# Minibinder design review: serine O-acetyltransferase

The target was serine O-acetyltransferase from Lactobacillaceae.

Target sequence: MDNLKTLIKKDCAAYSGMNWQDVKFNHILVRYIKTPGFKVTCHMRYLNKISHHKGLLYFLERIHYRNLQVKYGIQIGYKLTVGGGFSINHYGGIVIGQSAHIGQNFNIRHNTTIGHVNGKNPTIGNNVTLGADVDIIGGITIGDDAMVGAGAVVVKDVAPHEIVAGNPAKVIGHTKGHPQI

Starting binder sequence: ESRFVEVLAPIALKPSLESQLAYIEENLKEFDKFTKDEQMHLRQFAKEAKGLNYNDIKDLALEFIGRFHRYKQAQ

All structures and outcomes here were computed, and none was checked by experiment.

## Binder helices 1 and 4

Round 1 made V5I in helix 1 of the starting binder, which the model could not place reliably, so V5 had no assignable contacts. Predicted affinity rose, and the variant became the running best. I5 rested against target I163 and I172. Its extra carbon probably helped it reach this hydrophobic strand surface.

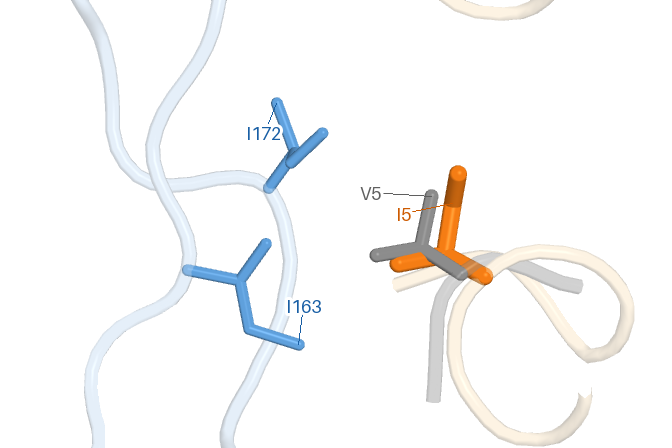
V5I, with the old side chain in gray, the new one in orange, and target I163 and I172 in blue. Only one of the repeated predictions is pictured each time, with dashes for its possible hydrogen bonds; the text counts only contacts that most of the models share.

Round 2 tried D56V in helix 4, where the aspartate grazed target H90. The variant scored below the running best and was dropped. It had no dependable placement on the target. So light a contact hardly explains that, though valine's poor fit to helices or the lost charge may have contributed.

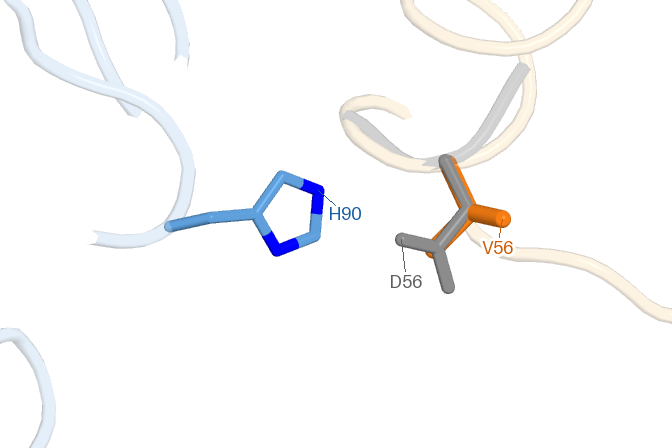
D56V beside target H90.

In round 3, A12V replaced a helix 1 alanine that only just reached target M147. By the model, the binder was more likely to bind, and the mutation was kept. V12 lay against both T129 and M147 of the target, suggesting that a compact, branched side chain filled space that alanine had left open.

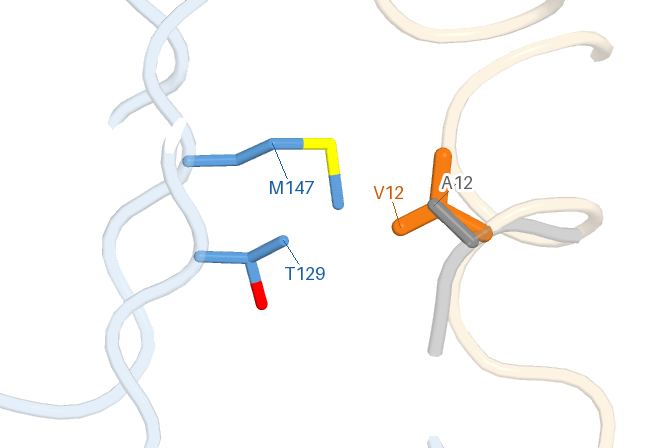
A12V with target T129 and M147.

Round 4 introduced I65W in helix 4, where the isoleucine sat against target G149. Predicted affinity fell steeply, so I65 stayed. The model could no longer settle on a binding arrangement. Packing against a glycine brings a side chain close to the target backbone, which probably left too little room for an indole ring.

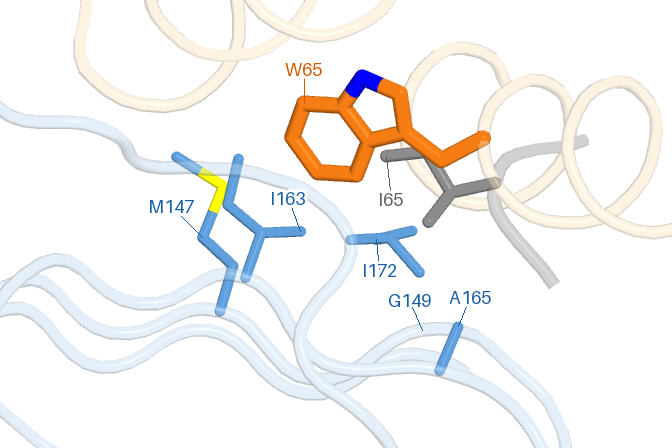
I65W among target M147, G149, I163, A165 and I172.

## Binder helix 1 and its flanking loops

Round 5 combined E6Q/K14L, in helix 1 and the loop after it. Neither original residue held a consistent contact with the target. The pair scored above the running best and was carried forward. Q6 and L14 also lacked consistent contacts in this prediction, leaving the gain unexplained and neither mutation separately responsible on the evidence.

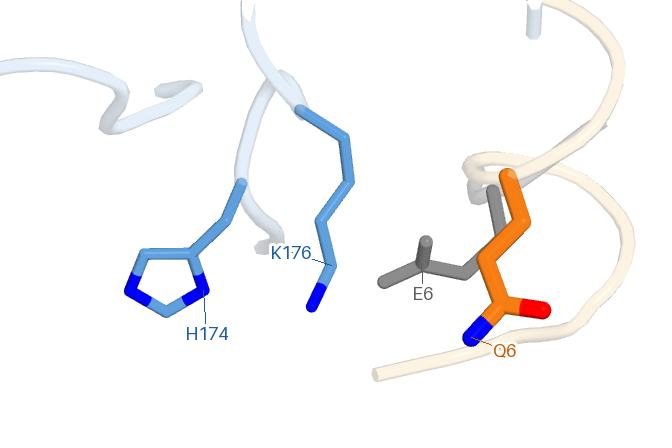
E6Q near target H174 and K176.

Round 6 tested I5E/A22R. In the running best, I5 leaned on target I172, while A22 in helix 2 had no regular partner. The model rated this variant far less likely to bind, and it was discarded. No reliable complex emerged. A carboxylate on the hydrophobic patch was a plausible cause, although the arginine may also have contributed.

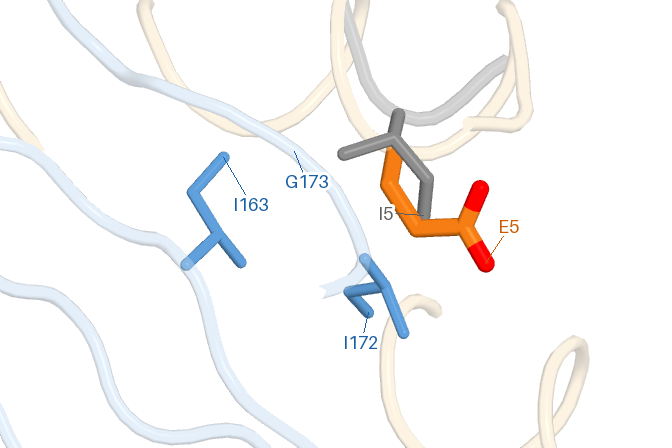
I5E with target I163, I172 and G173.

Round 7 made S2F/V12H. S2, in the N-terminal loop, had no lasting contact, whereas V12 touched target T129 and M147. Predicted affinity fell sharply, and neither mutation was kept. F2 brushed target I172, and H12 retained both of valine's partners while adding a hydrogen bond to T129. Binder E1 gained packing with target H174, as did I5 and A9 with target I163, but binder L13 lost target M147. The larger, more polar histidine may have disturbed the fit around M147, though its effect was not separated from that of F2.

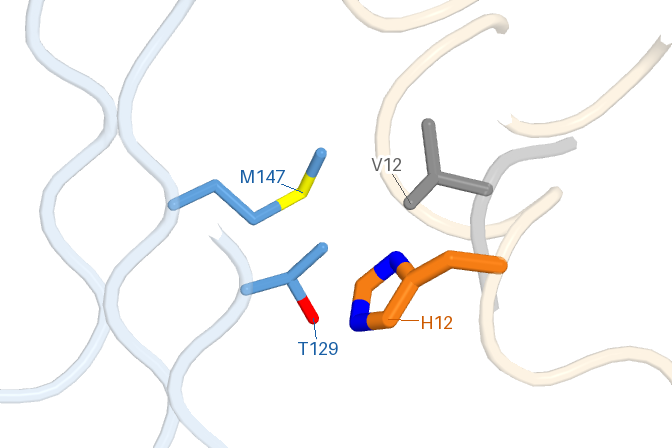
V12H beside target T129 and M147.

Round 8 placed P15K in the loop after helix 1, where proline skimmed target S16 and G17. The variant scored about level with the running best, which kept P15. K15 made the same glancing contacts, and binder I5 picked up target I163. Position 15 seemed too peripheral for this exchange to matter.

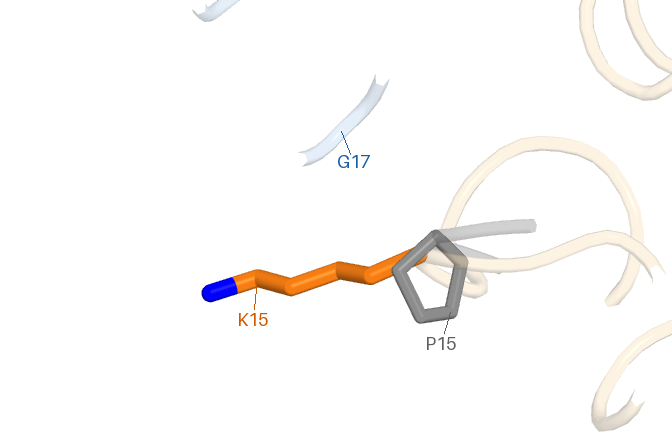
P15K near target G17.

In round 9, L13R changed a helix 1 leucine that rested on target M147. Predicted affinity was essentially unchanged, and L13 remained. R13 lay along target D145, M147 and T175, hydrogen-bonding to T175 and to the backbone of N127, D145 and A146. The cost of desolvating and ordering a flexible, charged side chain may have cancelled the benefit of those bonds.

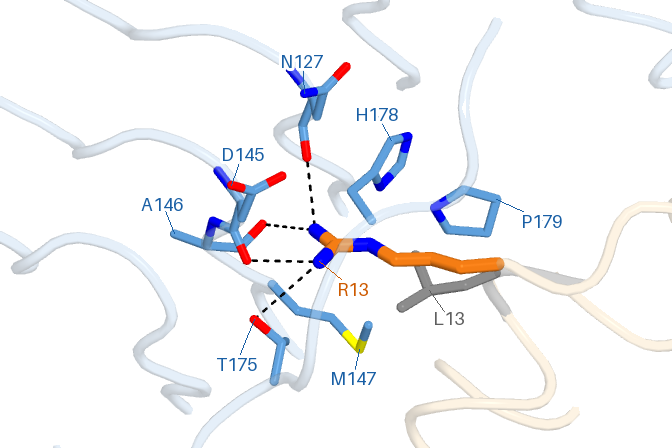
L13R with target N127, D145, A146, M147 and T175.

## The rim formed by the target's terminal segments

Round 10 tried Y54L in helix 4, where tyrosine lightly touched target Y15 and S16. This variant scored above the running best and replaced it. L54 kept only a faint contact with target S16, so contacts did not account for the gain. Leucine's preference for helices may have steadied the binder itself.

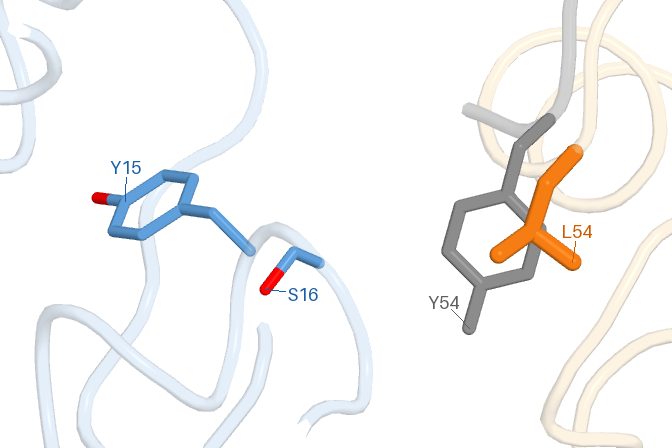
Y54L beside target Y15 and S16.

Round 11 made E1A at the binder's N-terminus. The glutamate had sat against target G173 and hydrogen-bonded to both the backbone and side chain of target H174. The model found binding about as likely as before, and E1 was retained. A1 merely grazed target I172 and G173. Hydrogen bonds at a mobile chain end, in competition with water, were probably worth little.

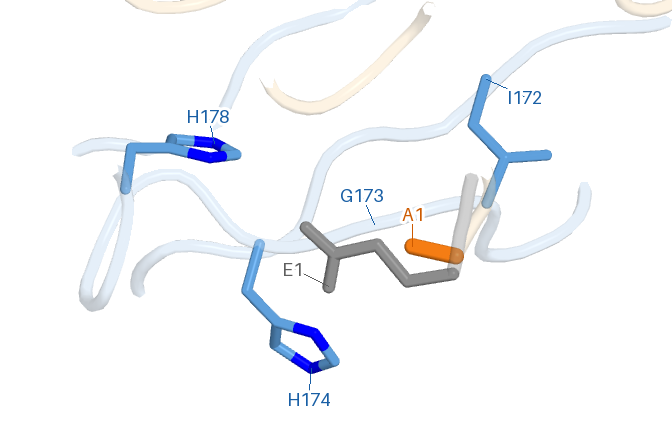
E1A with target I172, G173, H174 and H178.

Round 12 introduced P10D in helix 1, where proline lay against target H178. Predicted affinity rose by a large margin, and the mutation joined the running best. D10 contacted target P179, and binder A9 and I65 both gained packing with target I163, while E1 lost its bond to the backbone of target H174. Since proline disrupts helical hydrogen bonding, its removal may have let helix 1 seat better. No contact pointed to a specific role for the new charge.

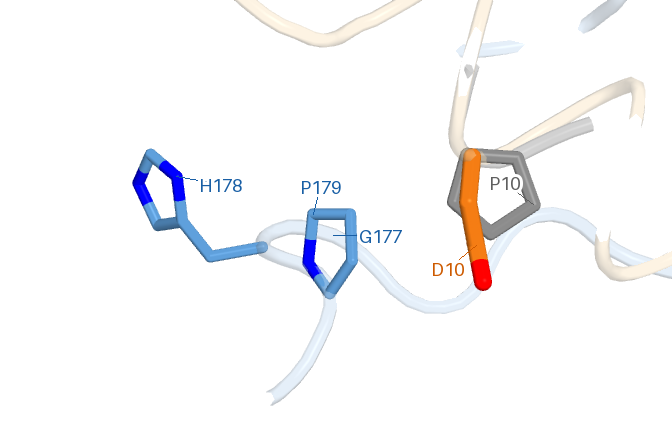
P10D near target G177, H178 and P179.

## The surface around target R109 and M147

Round 13 paired L54V/L62F in helix 4. L54 brushed target S16, while L62 nestled among target R109, T129, G131 and M147 and shared a backbone hydrogen bond with A150. The pair scored far below the running best and was set aside. V54 had no stable contact. F62 spread onto target L130, V148 and G149 but lacked the A150 bond. Binder N55 lost its bond to the backbone of target Y15, and D59 lost its bond to target N89 and its packing with R109, although E1 gained packing with target H174. The ring may have pushed helix 4 out of position, but valine could also have weakened the helix.

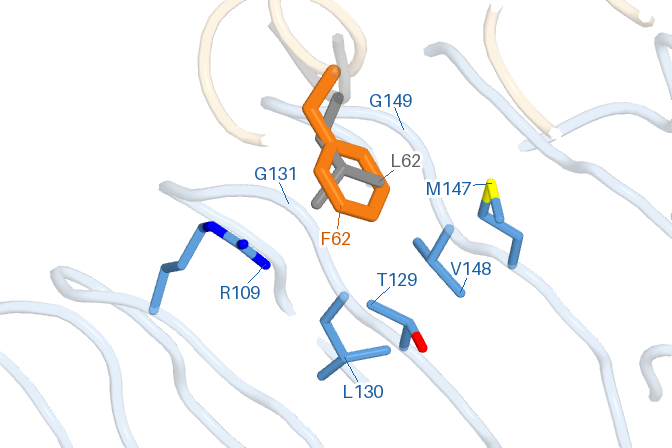
L62F among target R109, T129, L130, G131, M147, V148 and G149.

Round 14 tested D59H/L62E, also in helix 4. D59 had hydrogen-bonded to target N89 and H90 and formed a salt bridge and packing with R109; L62 held the contacts just described. By the model, the variant was much less likely to bind, and both original residues stayed. H59 kept only the packing with R109. E62 formed its own salt bridge to R109 and still touched T129 and G131, but lost M147 and A150. Binder E1 again gained packing with target H174. The relocated salt bridge apparently could not replace the polar network and hydrophobic contact, though the two losses could not be weighed separately.

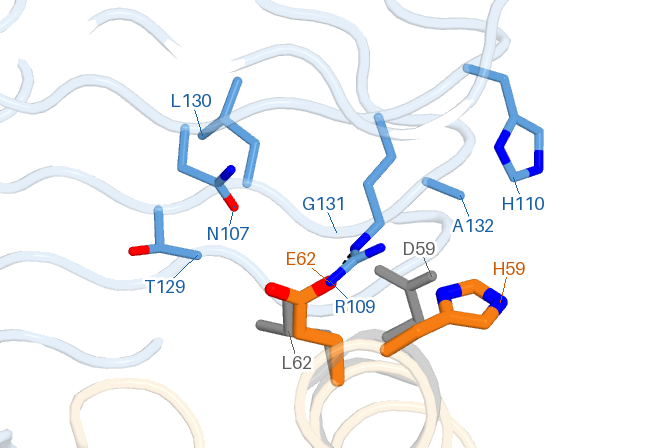
D59H/L62E with target residues including R109, T129 and G131.

In round 15, A9E altered a helix 1 alanine tucked against target M147 and I163. Predicted affinity fell heavily, leaving A9 in place. E9 kept both partners, reached target T175 and hydrogen-bonded to the backbone of target K176. Crowding a charged group against two hydrophobic side chains probably cost more than that bond returned.

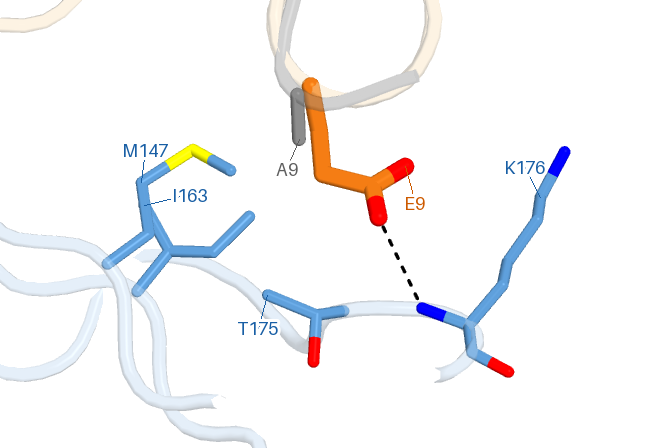
A9E with target M147, I163, T175 and K176.

## The interface as a whole

The overall best came from round 12 and carried V5I/E6Q/P10D/A12V/K14L/Y54L. It scored far above the start, and its interface was predicted with confidence. In this complex, binder Q6 touched target K176 and bonded to the backbone of H174, while binder L14 rested on target P179 and I181.

Best binder sequence: ESRFIQVLADIVLLPSLESQLAYIEENLKEFDKFTKDEQMHLRQFAKEAKGLNLNDIKDLALEFIGRFHRYKQAQ

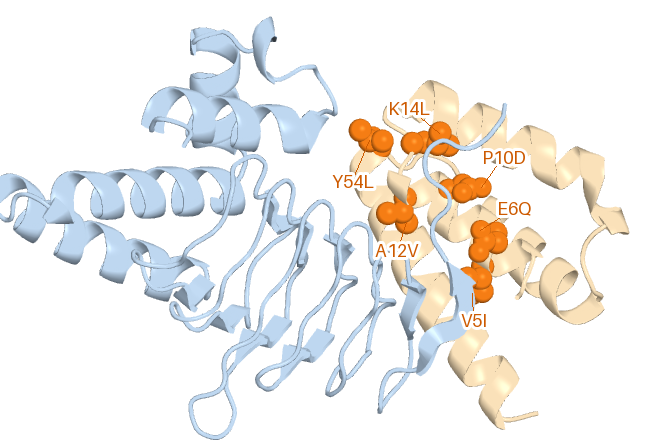
The whole final complex, with the target in pale blue, the binder in pale orange, and side chains that differ from the start as orange spheres.

The predictions favored compact aliphatic side chains over target T129, M147, G149, I163 and I172. Binder helix 1 supplied I5, A9 and V12, and did better with aspartate than proline at position 10. Helix 4 supplied L62 and I65, with H69 lying against target A165 and I172. Beside this patch, the favored design placed acidic D59 against target N89, H90 and R109, bonded N55 to the backbone of target Y15, and carried L54 and D56. Binder positions 1, 13 and 15 each tolerated the one alternative tried.

The predictions argued against glutamate at binder position 9, valine at 56 and tryptophan at 65. On the weaker evidence of paired mutations, they also disfavored charge at 5 or 62 and rings at 12 or 62. Overall, they favored a close hydrophobic fit beside an intact polar anchor over extra hydrogen bonds or added bulk.